Researcher: One leucine on a target loop is surrounded by side chains from both antibody chains. The target is a FeoA domain protein from Candidatus Venteria ishoeyi: MTLDQLHKGDTATILQIDADKALKSRLNAFGMVKGASISVGAFSLAKSTMEVVINHSKIALRTSEAGKIQVSQ

The starting Fv, numbered sequentially along each chain, is: VH: EVQLEQSGAELMKPGASVKISCKATGYIIFAHDLEWIKQRPGHSLEWIGEIASVDGDIYYNEKVKGKVTFTADASSNTAYMQLSSLTSEDSAVYYCARYEDGILYWGQGTTLTVSS VL: DIELTQSPATLSVTPGDSVSLSCRASQSVGKDLHWYQQKSHESPRLLIKYANQRESGIPSRFSGSGSGTDFTLSINSVETEDFGVYFCQQINKPPVTFGGGTKLDIK

Backbone model:
């Protein structure tokens, strides 16, 4: 399943990132790597972005970007 | 103190266009999503759309597609909503609101009256 | 679009009465439901977020309950400052939608 399919309050582990080199590098810079724990926060009203918590930091992702991140619960 | 200050009331004729402003103080307007909401007397509140904090991406409610245009100006810390081809159905109070963690923080509202 | 149906449309009470206001969603919104109070010529004021979480500064006489499709705002011992319009908002599925409101009037 992908990160964008989770709900507010869910926690998951990153399995892999199916993104081009530029996006994958940006996500890795936030600590989004295989085996990292990630929690889902609020979504935007349009559901076009979602807030996630990783390494105790809140960051915003486009839901299209989150859809490239495979996770397990 | 964080606030949204909207432009004053507008009296417009059918077929005209109008631009409503929403100025942020106490924060940088692009730091949070900005929402626009319509309140017609006797009707439910309606979400118009948002300017996302992520790269300023714009999302409209499908029901208002073609009626509204969102813009923003970083140098004045101000967002704008333009309404085109005005009709009496556009007469309403329009709010901008800052969105954070599921919660709206509303401006004071701008009353638009469209009358022939 | 998710339709929110509020009942009653108007509720007339005497200060000191306790009341319950209903909001029913056309499909499940989980707990993604907020309650607002709006007084004449004012912006909406958030009372209850996420179905049952009272916003900071809101008196304890206000409480919310429910999940899924049926939600209730309760006001214990209504005070004169509580008169106004109350409406619900869902943020579960775009577009964001609002209920038509319940007007709380003095009897």
């Amino acid at each position: 399943m992908t990160l964008d399919q989770l709900h507010k309050g869910d926690t998951a582990t990153i399995l892999q990132i199916d993104a081009d080199k530029a996006l994958k590098s940006r996500l890795n810079a936030f600590g989004m790597v295989k085996g990292a724990s990630i929690s889902v926060g609020a979504f935007s009203l349009a559901k076009s972005t979602m807030e996630v918590v990783i390494n105790h930091s809140k960051i915003a992702l486009r839901t299209s970007e989150a859809g490239k991140i495979q996770v397990s619960q | 103190e964080v606030q949204l200050e909207q432009s004053g009331a507008e009296l417009m004729k059918p077929g005209a266009s109008v631009k409503i402003s929403c100025k942020a103080t106490g924060y940088i307007i692009f730091a949070h999503d900005l929402e626009w909401i319509k309140q017609r007397p006797g009707h439910s509140l309606e979400w118009i759309g948002e300017i996302a904090s992520v790269d300023g991406d714009i999302y409209y409610n499908e029901k208002v597609k073609g009626k509204v245009t969102f813009t923003a100006d970083a140098s004045s810390n101000t967002a704008y909503m333009q309404l085109s081809s005005l009709t009496s159905e556009d007469s309403a109070v329009y709010y901008c609101a800052r969105y954070e963690d599921g919660i709206l923080y509303w401006g004071q509202g701008t009353t638009l009256t469209v009358s022939s | 679009d998710i339709e929110l149906t509020q009942s009653p449309a108007t509720l007339s009470v005497t200060p000191g009465d306790s009341v319950s206001l209903s909001c029913r969603a056309s499909q499940s919104v989980g707990k993604d439901l907020h309650w607002y109070q709006q007084k004449s010529h004012e912006s909406p004021r958030l009372l209850i977020k996420y179905a049952n979480q009272r916003e900071s500064g809101i008196p304890s006489r206000f409480s919310g309950s429910g999940s899924g499709t049926d939600f209730t705002l309760s006001i214990n011992s209504v005070e004169t400052e509580d008169f106004g319009v109350y409406f619900c908002q869902q943020i579960n599925k775009p577009p964001v939608t609002f209920g038509g409101g319940t007007k709380l009037d003095i009897k």

What holds that leucine?

Modeller: Target L45 lies against heavy E35, W47 and Y99 and light I91 and V96. Nearby, heavy D55 and D57 form salt bridges with target R62. All structures and binding effects here are model predictions, not experimental findings.

Researcher: What happens with heavy V54L and light I91G?

Modeller: Predicted affinity decreases. In the starting sequence, heavy V54 in CDR-H2 rests on target T49 and R62, while light I91 in CDR-L3 covers L45 and hydrogen-bonds to K47 through its backbone. The variant cannot be placed reliably, but glycine may remove part of the pocket wall and loosen the loop.

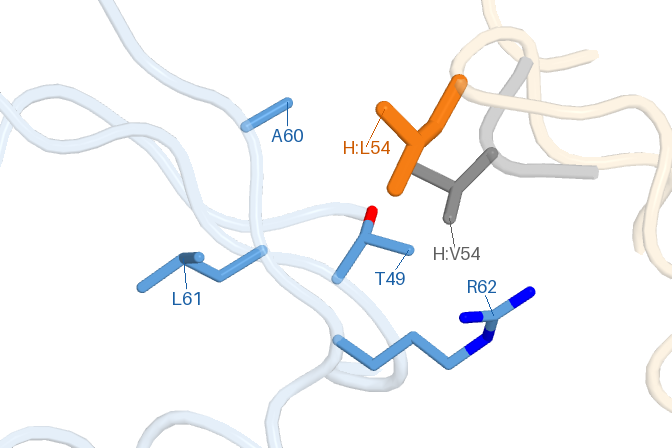
Heavy V54L near target T49, L61 and R62, with the old side chain gray, the new one orange and the target blue. Dashes in these pictures mark polar contacts in a single prediction; the text follows the consensus of the predictions, so the two can differ.

Researcher: And heavy V54L with light V96A?

Modeller: The modelled interface improves, so this becomes the parent sequence. Heavy L54 keeps T49 and trades R62 for L61, a hydrophobic strand residue suited to the longer side chain. Light A96 still touches L45 despite its smaller size. Either mutation could be responsible, though the pair suggests that I91G was the trouble in the previous round.

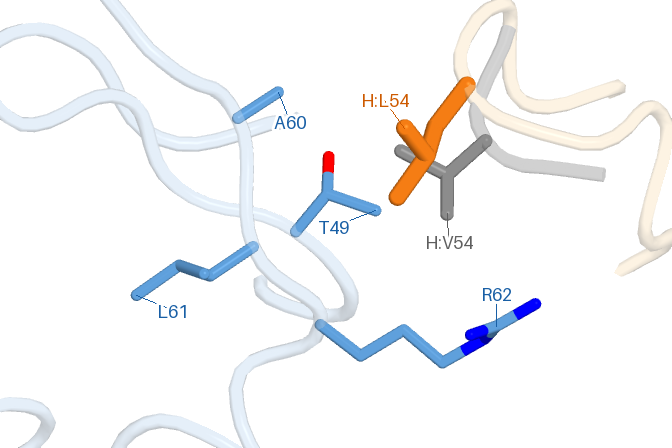
Heavy V54L beside target T49, A60, L61 and R62.

Researcher: How do heavy D33E and light P94F fare?

Modeller: Predicted affinity decreases. Heavy D33 in CDR-H1 only grazed target S44 and L45, whereas glutamate lies against S44 and hydrogen-bonds to T49. Light F94 meets A46 and K47 as proline did. These contacts do not explain the decline, though proline's rigidity may help shape CDR-L3.

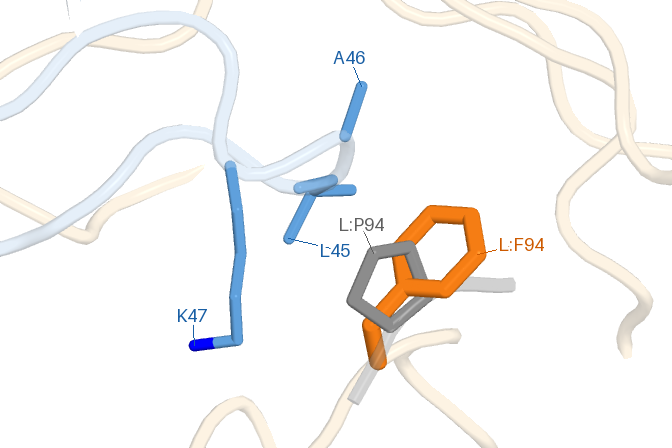
Light P94F beside target L45, A46 and K47.

Researcher: What about heavy D55G with heavy Y99R?

Modeller: The modelled interface deteriorates sharply, and the binder's position becomes uncertain. Glycine cannot supply the salt bridge from heavy D55 to target R62. Arginine puts a charge in CDR-H3 where tyrosine covered S44 and the nonpolar L45. Both are plausible costs.

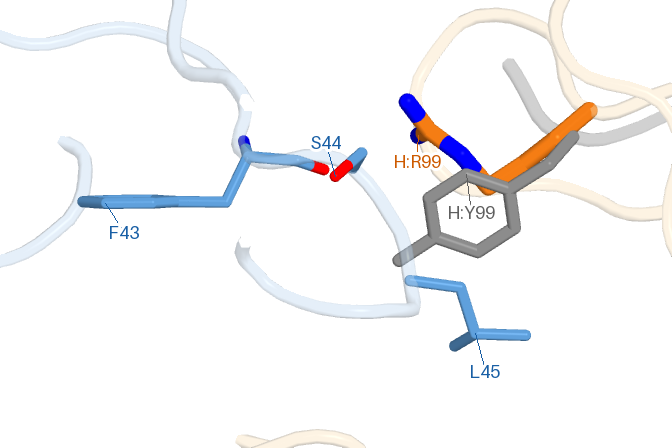
Heavy Y99R laid onto the earlier design's pose, with target F43, S44 and L45.

Researcher: What does light N92G do alone?

Modeller: It decreases predicted affinity. Asparagine and glycine both only brush target K47, so no lost contact accounts for it. Glycine may make CDR-L3 too flexible.

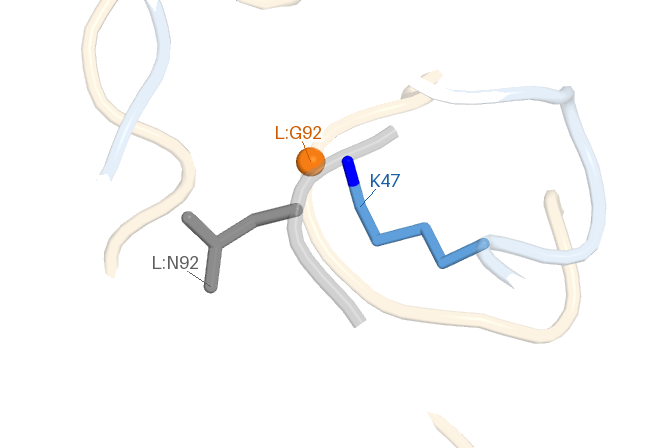
Light N92G near target K47.

Researcher: And heavy D33Q with heavy Y59H?

Modeller: There is a large decrease in predicted affinity, with no dependable structure to inspect. Heavy Y59 in CDR-H2 lay across target A46 and S48, which the smaller histidine may cover less well. Glutamine also removes a charge near S44 and L45, and the two effects cannot be separated.

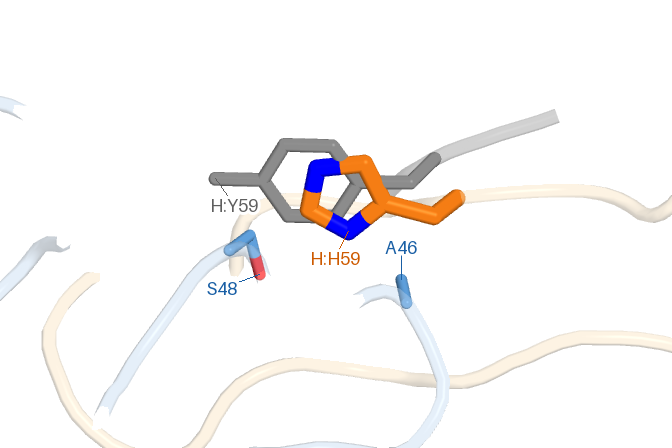
Heavy Y59H with target A46 and S48.

Researcher: What comes of light G30Y and light N92D?

Modeller: Predicted affinity increases, and both join the parent sequence. Light G30 in CDR-L1 had no lasting contact, but tyrosine rests against target H7. Light D92 hydrogen-bonds to the same histidine, where asparagine merely skimmed K47. Histidine suits both an aromatic neighbor and a carboxylate, so the pair probably secures this second target loop. Light Y50 also settles against K8, although heavy E50 loses a hydrogen bond to S44.

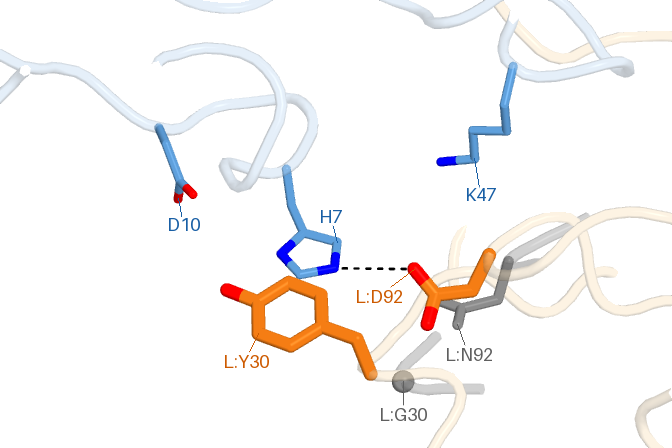
Light G30Y and N92D near target H7, D10 and K47.

Researcher: What is the effect of heavy Y99L?

Modeller: The modelled interface improves, and leucine is carried forward. It keeps tyrosine's packing on target S44 and L45 while giving up a hydrogen bond to the F43 backbone. Heavy E50 regains its bond to S44, and light D92 gains a salt bridge with K47. A compact nonpolar side chain may let the target loop seat better, outweighing the lost bond.

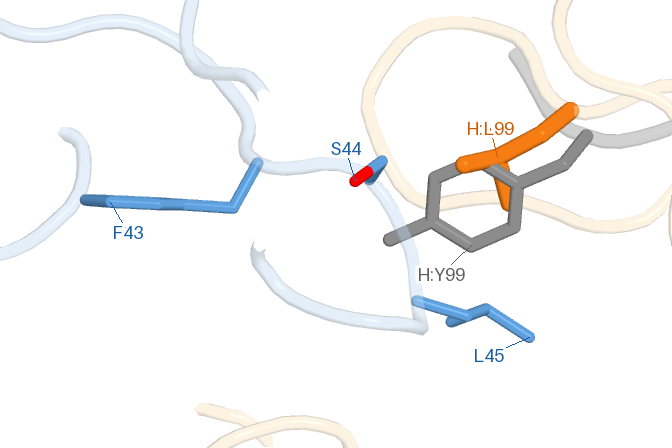
Heavy Y99L against target F43, S44 and L45.

Researcher: How about heavy F30T and light P94S?

Modeller: Predicted affinity is essentially unchanged, and the parent sequence stays. Neither residue at heavy 30 engages the target consistently. Light S94 preserves packing on A46 and K47, although the D92 salt bridge disappears. Proline therefore seems dispensable, which weakens rigidity as an explanation for the round with P94F.

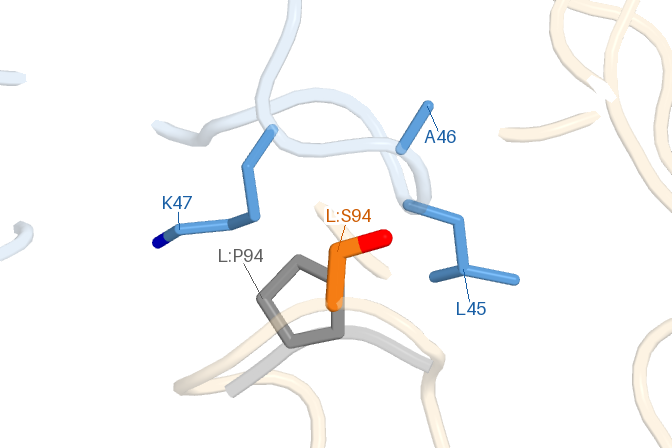
Light P94S beside target L45, A46 and K47.

Researcher: And heavy L99Y with light D32E?

Modeller: The modelled interface deteriorates. Tyrosine covers target S44 and L45 as leucine did, but heavy E50 loses its bond to S44 and heavy L54 slips off R62. At light 32 in CDR-L1, faint contact with H7 and K47 becomes faint contact with H7 and K8. The result agrees with the earlier preference for leucine, though D32E may contribute.

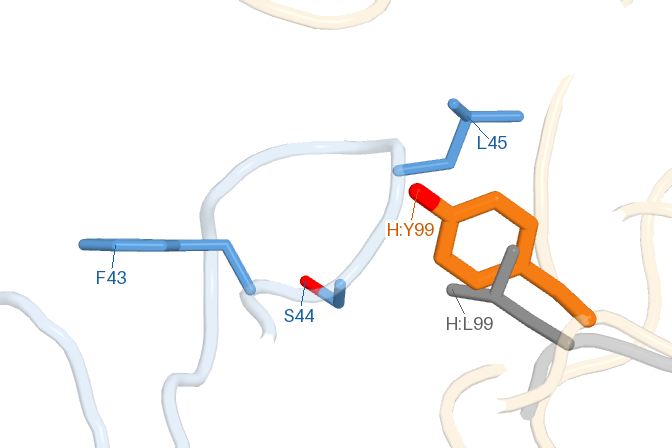
Heavy L99Y against target F43, S44 and L45.

Researcher: What do heavy E35D and light Y30L change?

Modeller: Predicted affinity holds about level, and neither is kept. Heavy D35 still borders target L45, and light L30 takes over tyrosine's contact with H7, so that spot may not need an aromatic ring. Light D92 loses its hydrogen bond to H7 and heavy E50 its bond to S48, perhaps offset by new E50 packing and a light I91 backbone bond to K47.

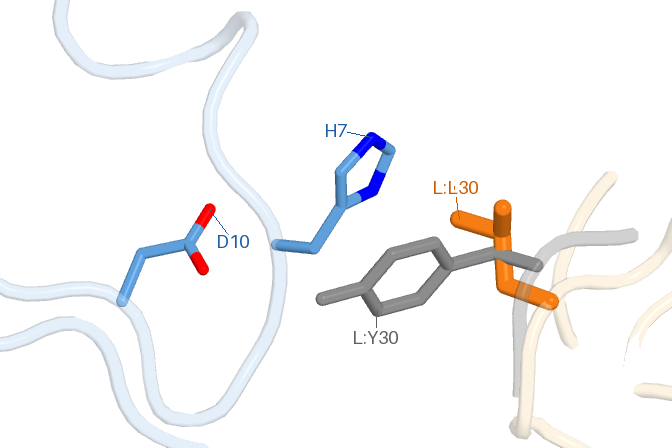
Light Y30L near target H7 and D10.

Researcher: And heavy D101K with light Y30L?

Modeller: Predicted affinity decreases steeply. Heavy D101 in CDR-H3 lightly touched target K8 and A42, whereas lysine brings a positive charge close to K58. Light L30 again lies on H7, with the D92 bond to H7 lost. Since Y30L was tolerated in the previous round, charge repulsion is the likelier cause.

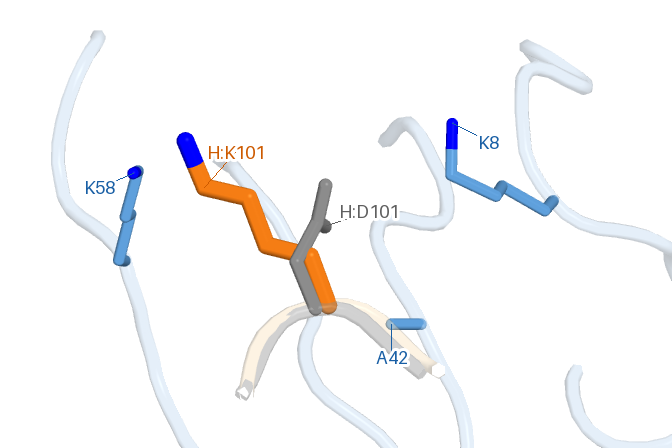
Heavy D101K near target K8, A42 and K58.

Researcher: How do light Y30N and light D32Q compare with the parent sequence?

Modeller: The modelled interface deteriorates. Light N30 retains contact with target H7 and even adds a hydrogen bond, but it offers less nonpolar surface than tyrosine or leucine. Light Q32 still grazes H7, no longer reaches K47, and removes a negative charge from a lysine-rich area. Either change could outweigh the new bond.

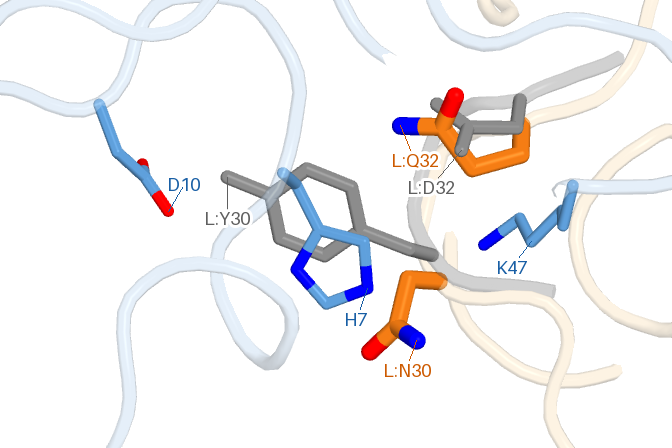
Light Y30N and D32Q near target H7, D10 and K47.

Researcher: What about heavy L99W with heavy L104Y?

Modeller: Predicted affinity hardly moves, so the parent sequence stands. Tryptophan keeps leucine's contacts with target S44 and L45 and hydrogen-bonds to the F43 backbone. Further along CDR-H3, Y104 loses the hold L104 had on L45. Gain and loss may cancel, and size alone evidently does not settle what works at heavy 99.

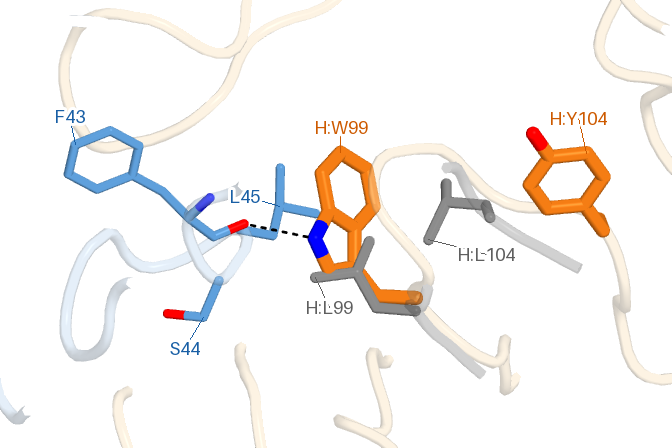
Heavy L99W and L104Y near target F43, S44 and L45.

Researcher: And light Y50V with light D92L?

Modeller: The modelled interface deteriorates markedly. Valine in CDR-L2 scarcely reaches target K8, on which tyrosine rested. Light L92 keeps the backbone bond to K47 but loses aspartate's salt bridge there and its hydrogen bond to H7. New heavy-chain contacts with S44, L45 and T49 apparently cannot compensate for weakening both light-chain positions.

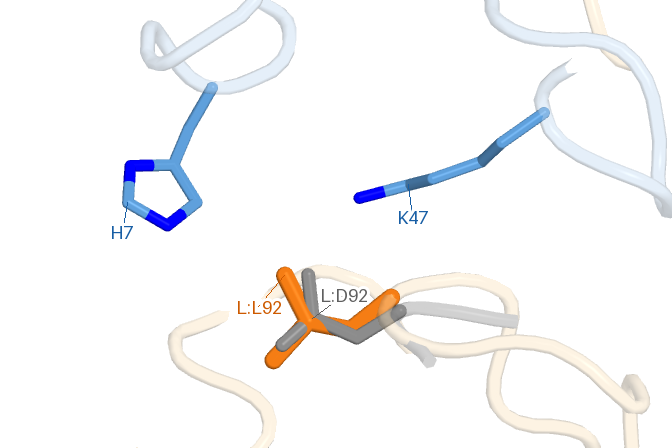
Light D92L near target H7 and K47.

Researcher: Which design comes out best overall?

Modeller: The one carrying heavy V54L and Y99L with light G30Y, N92D and V96A. Its predicted affinity is far above that of the starting design, and its interface is modelled with confidence: VH: EVQLEQSGAELMKPGASVKISCKATGYIIFAHDLEWIKQRPGHSLEWIGEIASLDGDIYYNEKVKGKVTFTADASSNTAYMQLSSLTSEDSAVYYCARLEDGILYWGQGTTLTVSS VL: DIELTQSPATLSVTPGDSVSLSCRASQSVYKDLHWYQQKSHESPRLLIKYANQRESGIPSRFSGSGSGTDFTLSINSVETEDFGVYFCQQIDKPPATFGGGTKLDIK

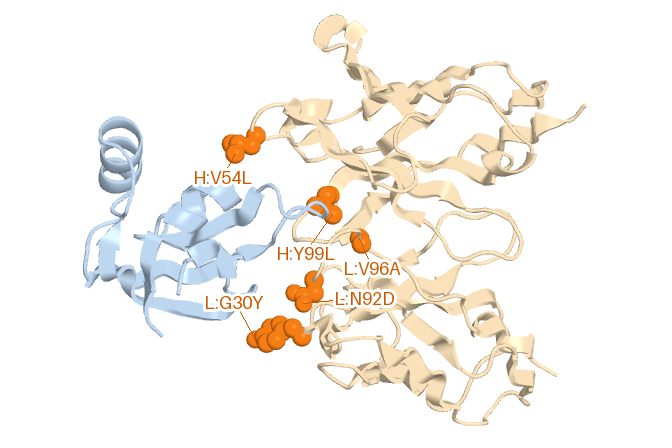
The final complex, with the target pale blue, the binder pale orange and side chains that differ from the start as orange spheres.

Researcher: What does this target want from a binder?

Modeller: The predictions favor a largely nonpolar pocket for target L45, built from heavy W47, L99 and L104 and light I91 and A96. Along the same target loop, heavy E50 supplies hydrogen bonds and heavy Y59 covers A46 and S48. The neighboring strands suit leucine at heavy 54 against T49 and L61, and an acid at heavy 55 facing R62. Around target H7, K8 and K47, the favored arrangement is tyrosine or leucine at light 30, tyrosine at light 50 and aspartate at light 92.

The predictions disfavor positive charge at heavy 99 or 101, glycine at light 91 or 92, and stripping acids from beside the target's basic residues. Much of this rests on paired mutations, with the cleanest evidence being for leucine over tyrosine at heavy 99 and against glycine at light 92.